Scientist: The target is a thioesterase domain-containing protein from unclassified Actinomycetota, possibly just one domain of it. Its sequence is: MTASVTPLRLETARVALLRVDETTDERRAEVRVFLQWEGEDHVGVVAGDPAASGRAGLVAAATLRAVASLDDQDYRLVDTSTAQSGGATIALVVVEDPDGGRPLVGTTVIDEDNRQVAFAKASLDAVNRRLGHHG

The starting design is a 76-residue minibinder: MKFEISEVLKKLPIEARLDLLVALEKEGFTSKEVYKNPSKAKSMIEAIKEQKKKDKDDKEKQEIYNFVLEEYDKNQ

Here is the predicted structure of the unmutated complex.
């Protein structure tokens, strides 16, 4: 059994990623991200180009839409990418700091079972420090 | 305001709640607005009517939208 530790800025259960859904046809892809926070469900929905190369951006953008519902901040997606390091494939998300500071960066390791949600997790990682400061 | 969509959400199972939140988001209402802005209830109802037209072939969503519209009609 694992003892829990709850630091002020890194509470593991504050925002839960429930799932990421997508619907794609020849003309558009739609991504829906569902979060849970304080017993309430929050959703972010974006649509865009159906090309697979743009899917990470749609996932990240939908996540930031759901987060904006939580804390009244306009988080603007700057970029998504992947990187290879130490044998790991890493999802990278860059978000504009709403306060004008340095870009917010989030990461998560991609494996074969989480590719659809990896960019949502990386997006939450990018903004998690800001989420602890809203009321 | 006597009618609140947030109270109808509490009566729905989880998948129906998520579908309703998505429908409202597509019409421009954030999840926070659904929970915190009951004065927009009538405009949210009109948004649900629009989504009902768009999702006409989805029987599960039709049931959800009809439930919400019936709850609204009961409270007028």
């Amino acid at each position: 059994m694992t003892a829990s530790v709850t630091p002020l800025r890194l509470e593991t259960a504050r925002v839960a990623l429930l799932r990421v859904d997508e619907t794609t046809d020849e003309r558009r892809a739609e991504v829906r991200v569902f979060l849970q926070w304080e017993g309430e469900d929050h959703v972010g929905v974006v649509a865009g180009d159906p090309a697979a190369s743009g899917r990470a951006g749609l996932v990240a953008a939908a996540t930031l839409r759901a987060v904006a519902s939580l804390d009244d901040q306009d988080y603007r997606l700057v970029d998504t990418s992947t990187a290879q390091s130490g044998g790991a494939t890493i999802a990278l998300v860059v978000v504009e700091d709403p306060d004008g500071g340095r870009p917010l960066v989030g990461t998560t390791v991609i494996d074969e079972d989480n590719r659809q949600v990896a960019f949502a997790k990386a997006s939450l990682d990018a903004v998690n420090r800001r989420l602890g400061h809203h009321g | 305001m006597k009618f609140e969509i947030s109270e109808v959400l509490k009566k729905l199972p989880i998948e129906a709640r998520l579908d309703l939140l998505v429908a409202l988001e597509k019409e421009g209402f954030t999840s926070k607005e659904v929970y915190k802005n009951p004065s927009k209830a009538k405009s949210m109802i009109e948004a649900i009517k629009e989504q009902k037209k768009k999702d006409k072939d989805d029987k599960e969503k039709q049931e959800i939208y009809n439930f919400v519209l019936e709850e609204y009609d009961k409270n007028q």

Where does it sit on the target?

Colleague: The structures and binding effects are all computed, not measured, and may be mistaken. The binder's second and third helices lie against target strands carrying hydrophobic Phe34, Val43 and Val45, along with Arg19, Glu30, Glu40, Asp41 and His42. The binder also reaches target Arg65, Ser69 and Asp72. Each round makes swaps in the best design so far, which we'll call the reference.

Scientist: Would Leu18Ala with Glu25Gly be a step backward for this binder?

Colleague: Yes, predicted binding worsens greatly. In the reference's second helix, Leu18 rests on target Phe34 and Asp41, while Glu25 touches target Val45 and pairs with Arg65. The variant cannot be placed reliably, so its contacts are unknown. Lost packing and a helix loosened by glycine are both plausible causes.

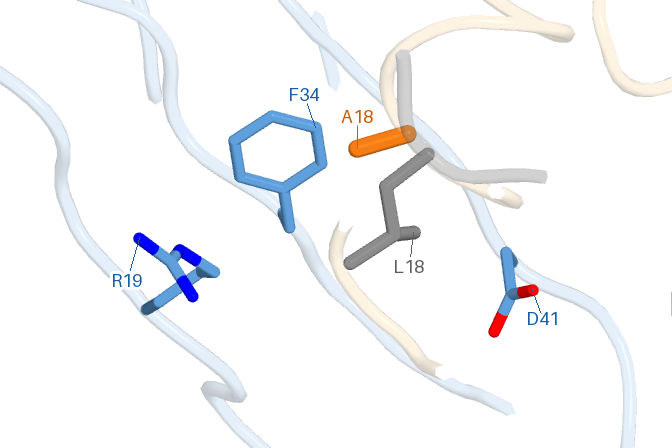
Binder Leu18Ala, with the old side chain gray, the new one orange, and target Arg19, Phe34 and Asp41 blue. The close-ups each come from a single predicted structure, whose polar contacts are dashed; a bond that most other predictions lack is treated as absent in the text.

Scientist: What would you expect Leu18Gln with Ser31Thr to do to binding strength?

Colleague: Probably weaken it a great deal. Binder Gln18 still touches target Phe34, but leaves Asp41 and hydrogen-bonds to Arg19, which loses its salt bridge to binder Glu15. In the third helix, Thr31 keeps serine's contacts. Glutamine may be competing with a neighbour, though either swap could contribute.

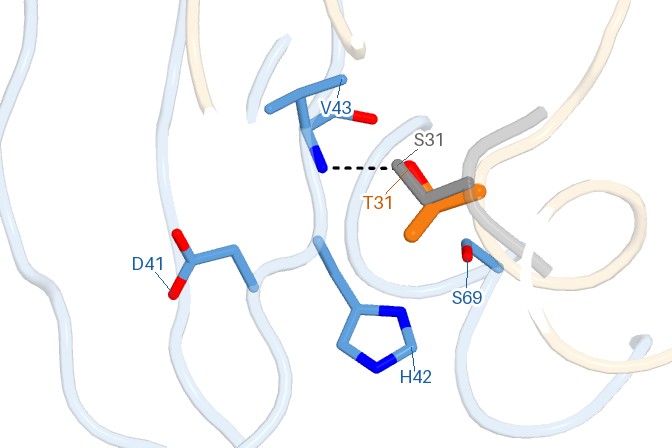
Binder Ser31Thr beside target Asp41, His42, Val43 and Ser69.

Scientist: Is binding lower or higher after Leu18Val with Tyr35His?

Colleague: Lower, in the prediction. Binder Val18 reaches target Phe34 but not Asp41. In the third helix, His35 keeps tyrosine's contact with target Glu40 and its hydrogen bond to the Asp41 backbone, but stops packing against Asp41 and His42. New contacts, including a salt bridge from binder Lys36 to target Glu40, apparently cannot make up for the smaller side chains.

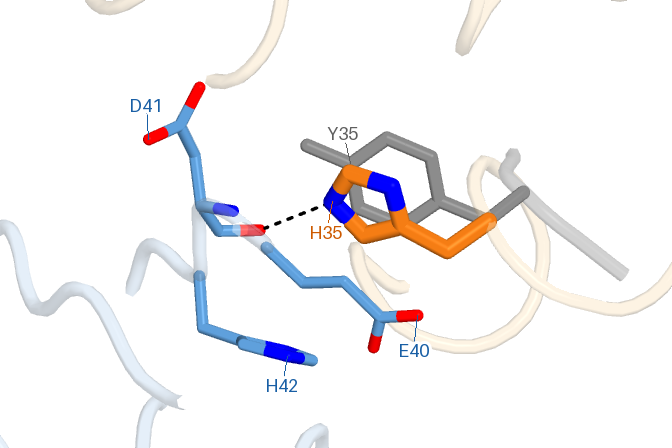
Binder Tyr35His beside target Glu40, Asp41 and His42.

Scientist: In short, what is the expected effect of Leu21Gln?

Colleague: It is expected to diminish binding sharply. Leu21, in the binder's second helix, lies against target Asp41 and Val43. Glutamine gains a hydrogen bond to the Asp41 backbone but loses Val43, which suggests that hydrophobic contact is worth more here than an extra polar bond.

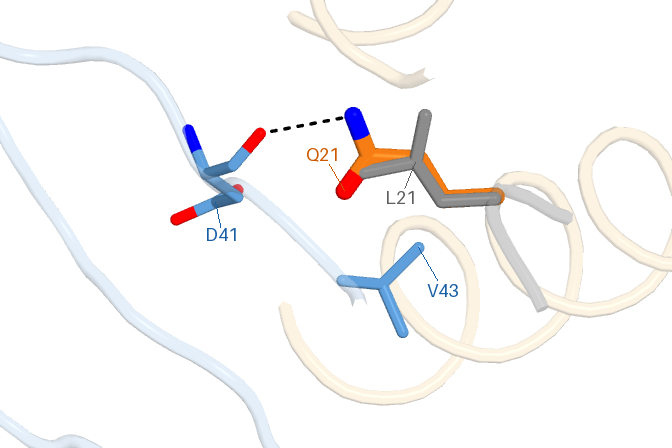
Binder Leu21Gln beside target Asp41 and Val43.

Scientist: What does Thr30Trp do to affinity?

Colleague: It is predicted to reduce it. Thr30, in the loop between the binder's contacting helices, touches target Ser69. Tryptophan keeps that and adds Ala68, so the contacts don't explain the loss.

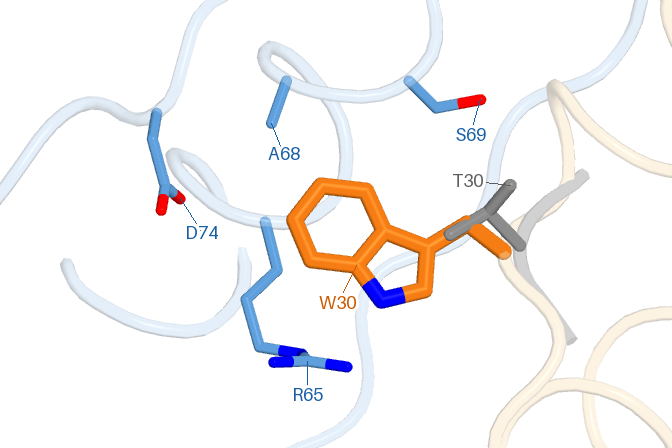
Binder Thr30Trp near target Arg65, Ala68, Ser69 and Asp74.

Scientist: Would Lys26Arg with Lys32Arg be a step backward?

Colleague: No, a predicted step forward, and the pair enters the reference. Binder Arg26 keeps the salt bridge to target Glu30, though it leaves Val45 and nears the like charge of target Arg32. The binder's own Arg32 keeps lysine's backbone hydrogen bond to target Ser69 and its bridge to Asp72, and adds packing against Ser69. Arginine's broad charged end may suit these acidic spots, but neither swap can take sole credit.

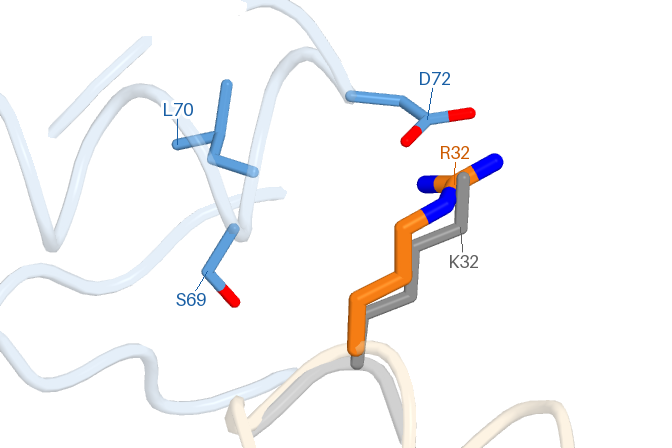
Binder Lys32Arg beside target Ser69, Leu70 and Asp72.

Scientist: What would you expect from Val22Ala with Arg26Met?

Colleague: Probably weaker binding. In the second helix, Ala22 still touches target Arg32 and Phe34 but loses valine's reach to Val45. Binder Met26 lies against target Val45 and Glu30, with no charge for a salt bridge. Either loss could be responsible.

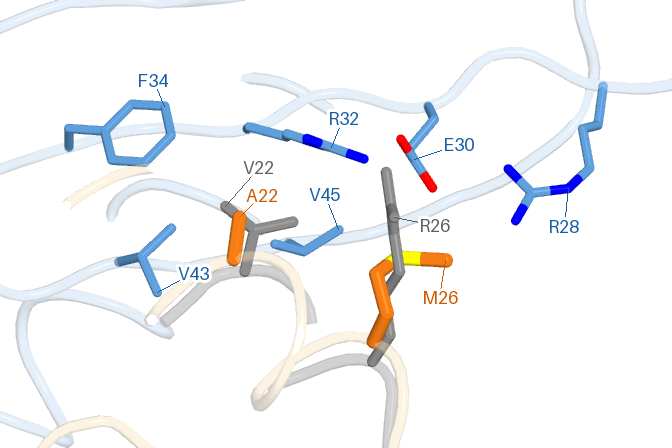
Binder Val22Ala and Arg26Met near target Glu30, Arg32, Phe34 and Val45.

Scientist: Is binding lower or higher after Leu21Phe?

Colleague: Lower, as modelled. Phenylalanine touches target Asp41 and Val43 as leucine does, but binder Tyr35 loses its packing against Asp41. The larger ring may disturb the fit nearby, so being hydrophobic seems insufficient.

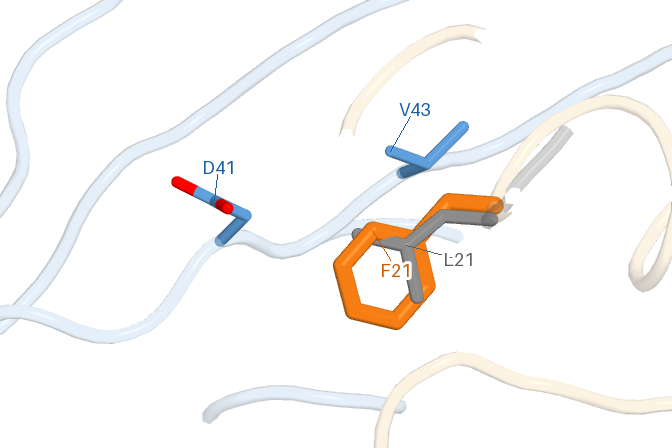
Binder Leu21Phe beside target Asp41 and Val43.

Scientist: What is the expected effect of Ser31Thr alone?

Colleague: It is expected to diminish binding. Both residues touch target His42 and hydrogen-bond to the Val43 backbone, so the contacts give no reason. Perhaps there is little room for threonine's extra methyl group.

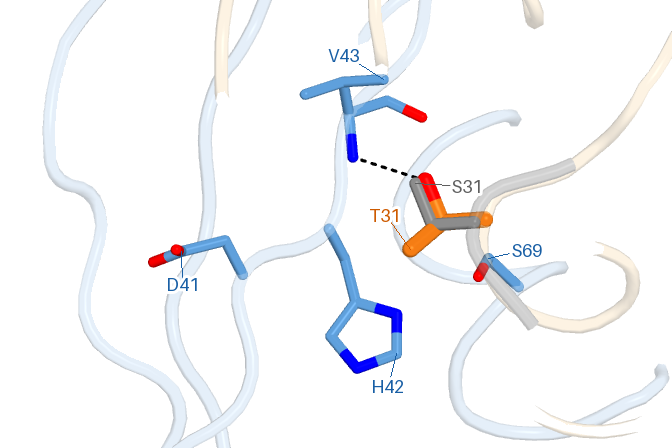
Binder Ser31Thr near target Asp41, His42, Val43 and Ser69.

Scientist: What do Glu25Tyr and Tyr35Pro together do to affinity?

Colleague: They reduce predicted affinity severely. In the reference, Glu25 meets target Val45 and Arg65, and Tyr35 lies along target Glu40 to His42. No dependable bound arrangement emerges for the variant. Proline removes the aromatic ring and may distort the third helix, but the bulk of binder Tyr25 could also matter.

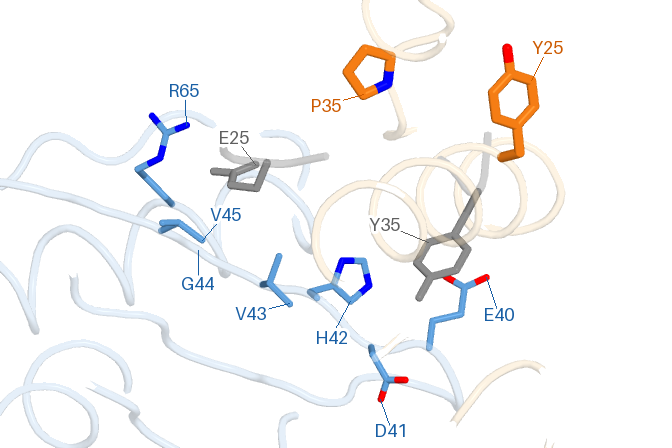
Binder Glu25Tyr and Tyr35Pro, laid onto the earlier design's pose, near target Glu40, Asp41, His42, Val45 and Arg65.

Scientist: Would Leu18Ile with Glu25Asp be a step backward?

Colleague: Yes, computed binding falls steeply. Binder Ile18 keeps target Phe34 but loses Asp41, while Asp25 retains target Val45 and the Arg65 bridge. Both swaps look conservative, yet both residues favor helices less than those they replace, which may add to the cost of altered packing.

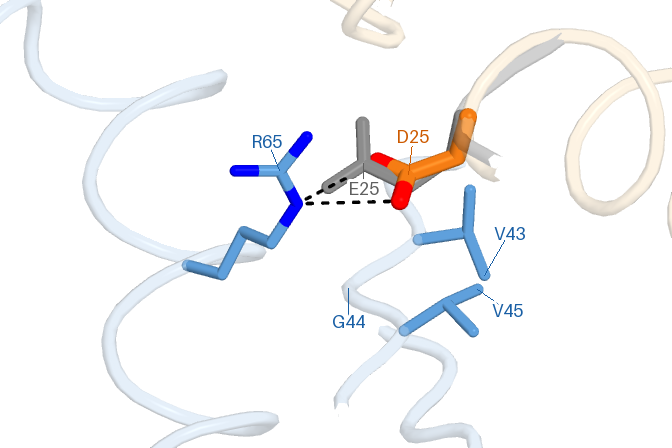
Binder Glu25Asp beside target Val43, Gly44, Val45 and Arg65.

Scientist: What would you expect Ile14Gln with Ser39Glu to do to binding?

Colleague: Probably strengthen it, and both join the reference. Ile14, in the binder's second helix, has no lasting target contact, whereas Gln14 hydrogen-bonds to target Asp41. Binder loop position 39 makes no steady contact before or after. The new bond is a possible explanation, but this round doesn't separate the swaps.

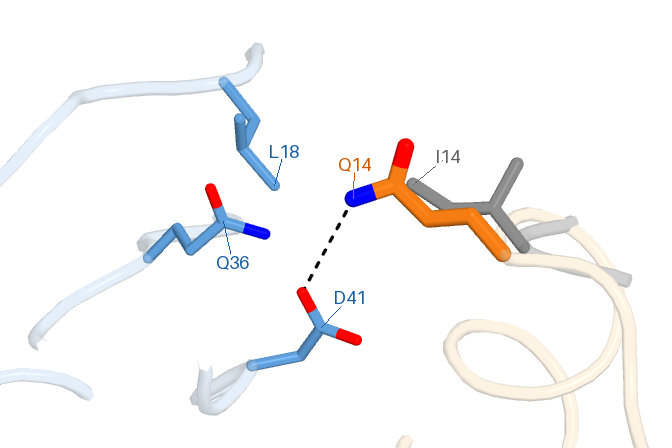
Binder Ile14Gln near target Leu18, Gln36 and Asp41.

Scientist: Is binding lower or higher after Glu25Ala?

Colleague: Higher, by prediction, making this the reference. Alanine keeps the contact with target Val45 and gives up the Arg65 salt bridge. Meanwhile, binder Arg32 trades its bridge to target Asp72 for a hydrogen bond to the Leu70 backbone. A small, helix-favoring residue may let the binder settle better, and a salt bridge doesn't always repay the cost of pulling charges from water.

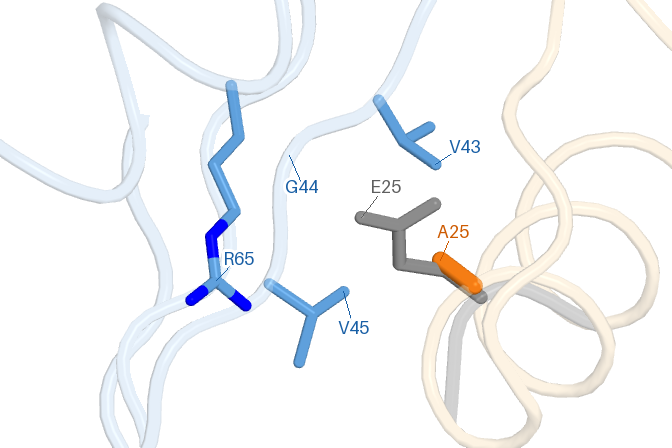
Binder Glu25Ala beside target Val43, Gly44, Val45 and Arg65.

Scientist: Briefly, what is the expected effect of Leu18Arg?

Colleague: Essentially none is expected, so leucine stays. Arginine preserves packing against target Phe34 and Asp41 and forms a salt bridge with Asp41. However, it approaches positive target Arg19, and binder Gln14 and Arg17 lose their bonds to Asp41. The gains and losses seem to cancel.

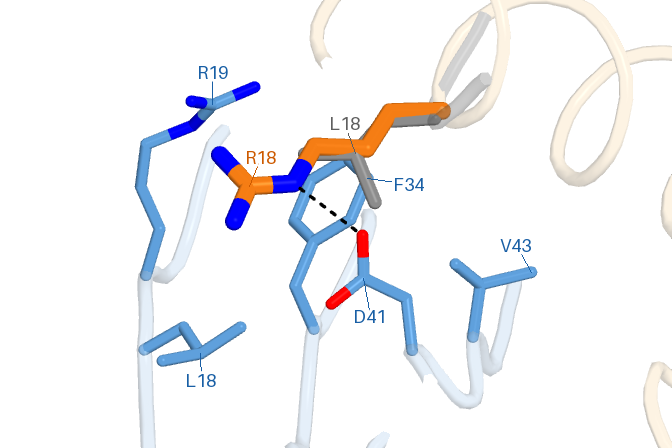
Binder Leu18Arg near target Arg19, Phe34 and Asp41.

Scientist: What does Leu21Ile do to affinity?

Colleague: It reduces modelled affinity. Isoleucine still touches target Asp41 and Val43, but binder Gln14 loses its bond to Asp41, and binder Val22 comes away from target Val45. Branching nearer the backbone may shift how the helix sits.

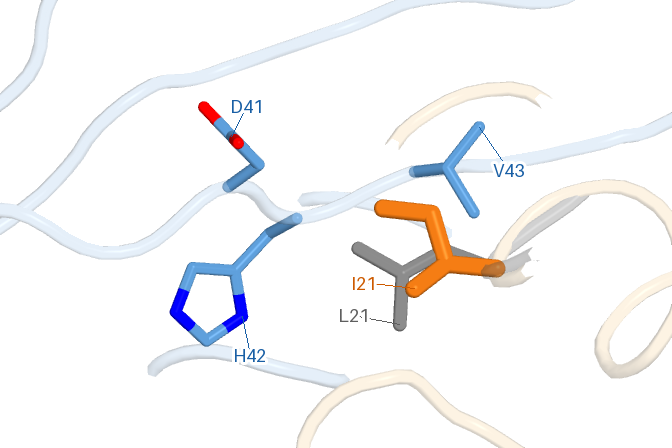
Binder Leu21Ile beside target Asp41, His42 and Val43.

Scientist: Would Glu15Asn with Ala25Glu be a step backward?

Colleague: Yes, predicted binding worsens. In the second helix, Asn15 replaces the salt bridge to target Arg19 with a hydrogen bond. Binder Glu25 regains target Arg65, and binder Arg32 switches from the target's Leu70 backbone back to bridging Asp72. This undoes the earlier favorable swap, so asparagine's share is unclear.

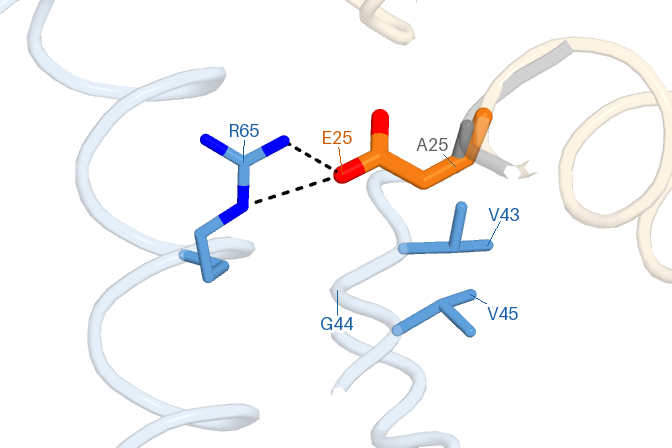
Binder Ala25Glu beside target Val43, Gly44, Val45 and Arg65.

Scientist: What would you expect from Ser31Tyr with Tyr35His?

Colleague: Probably much weaker binding. Binder Tyr31 touches target Glu40, His42 and Ser69, but the hydrogen bonds from this position to Val43 and Ser69 are gone. Binder His35 only grazes target Glu40, where tyrosine spans Glu40 to His42. Binder Arg32 also loses its bonds to target Ser69 and Leu70, suggesting that the third helix is displaced.

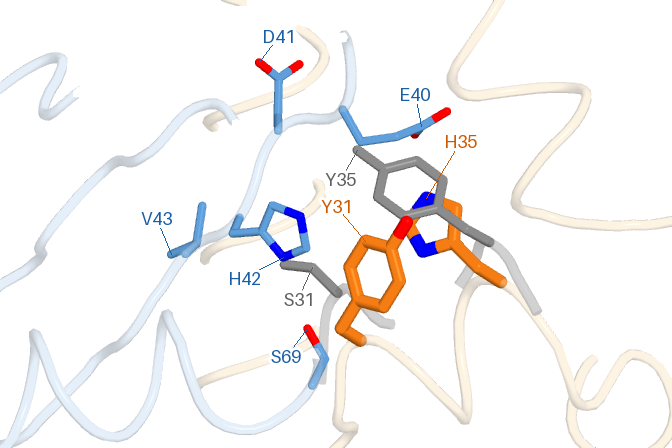
Binder Ser31Tyr and Tyr35His near target Glu40, Asp41, His42, Val43 and Ser69.

Scientist: Is binding lower or higher after Gln14Asn?

Colleague: Neither; it is predicted to be about the same, and glutamine stays. The shorter asparagine only brushes target Asp41, while binder Thr30 picks up contact with target Ser69. Glutamine's hydrogen bond to Asp41 therefore looks dispensable.

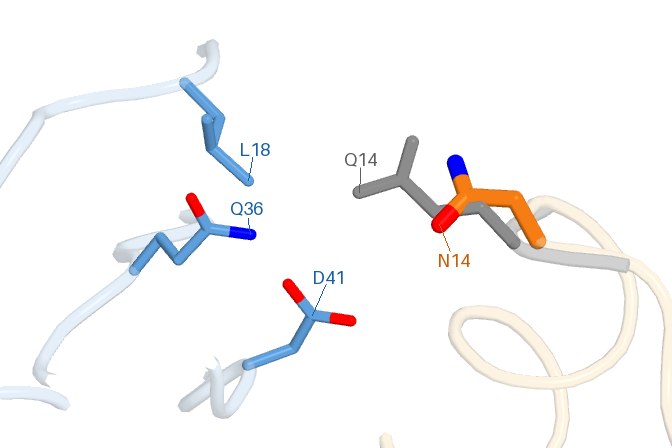
Binder Gln14Asn near target Leu18, Gln36 and Asp41.

Scientist: What is the expected effect of Gln14Lys with Tyr35Asn?

Colleague: They are expected to diminish binding. Binder Lys14 turns the hydrogen bond with target Asp41 into a salt bridge, but Asn35 hardly reaches target Glu40 and Asp41 and loses His42. Removing the ring plausibly outweighs the new charge pair, although lysine's own effect isn't isolated.

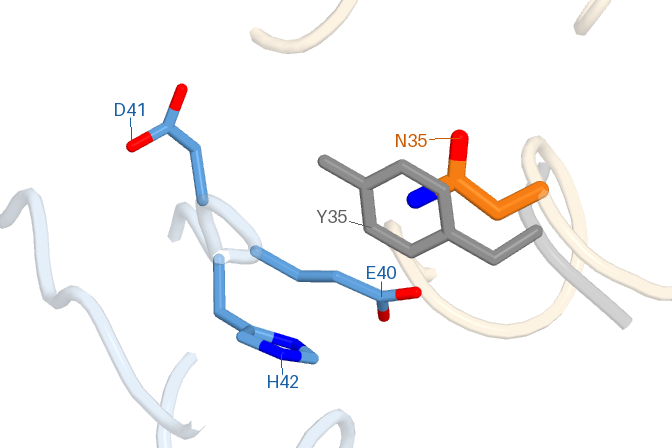
Binder Tyr35Asn beside target Glu40, Asp41 and His42.

Scientist: Which design comes out best overall?

Colleague: The one carrying Ile14Gln, Glu25Ala, Lys26Arg, Lys32Arg and Ser39Glu. It is predicted to bind far better than the start, with a confidently modelled interface. Its sequence is: MKFEISEVLKKLPQEARLDLLVALAREGFTSREVYKNPEKAKSMIEAIKEQKKKDKDDKEKQEIYNFVLEEYDKNQ

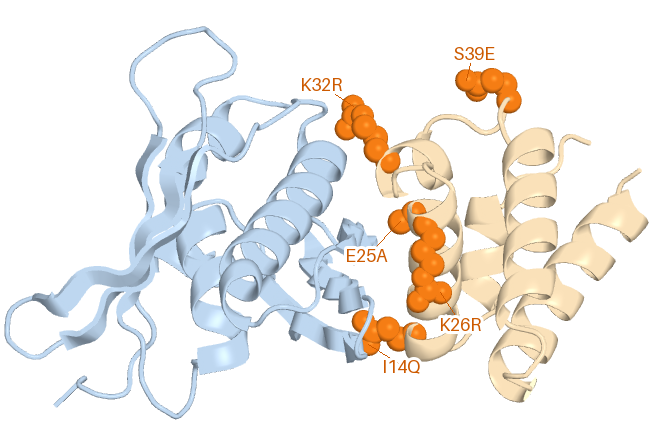
The final complex, with the target pale blue, the binder pale orange, and side chains that differ from the start as orange spheres.

Scientist: What does this target want from a binder?

Colleague: The predictions favor a hydrophobic face on the second helix, with Leu18, Leu21, Val22 and a small Ala25 covering target Phe34, Val43 and Val45. At binder position 21, leucine beats glutamine, phenylalanine and isoleucine. Position 18 tolerates arginine, which likewise reaches both target Phe34 and Asp41.

On the third helix, they favor a small Ser31 bonding to the target's Val43 backbone, and apparently Tyr35 along target Glu40 to His42, though that tyrosine is only ever swapped in pairs. Around this core, binder Glu15, Arg17 and Arg26 complement target Arg19, Asp41 and Glu30 respectively, and binder Arg32 meets target Ser69, Leu70 and Asp72. Either glutamine or asparagine serves at binder position 14.

The predictions argue against extra bulk at binder positions 30 and 31 and, less certainly, against glycine or proline in the contacting helices. They also discourage giving up close packing just to gain a hydrogen bond or salt bridge.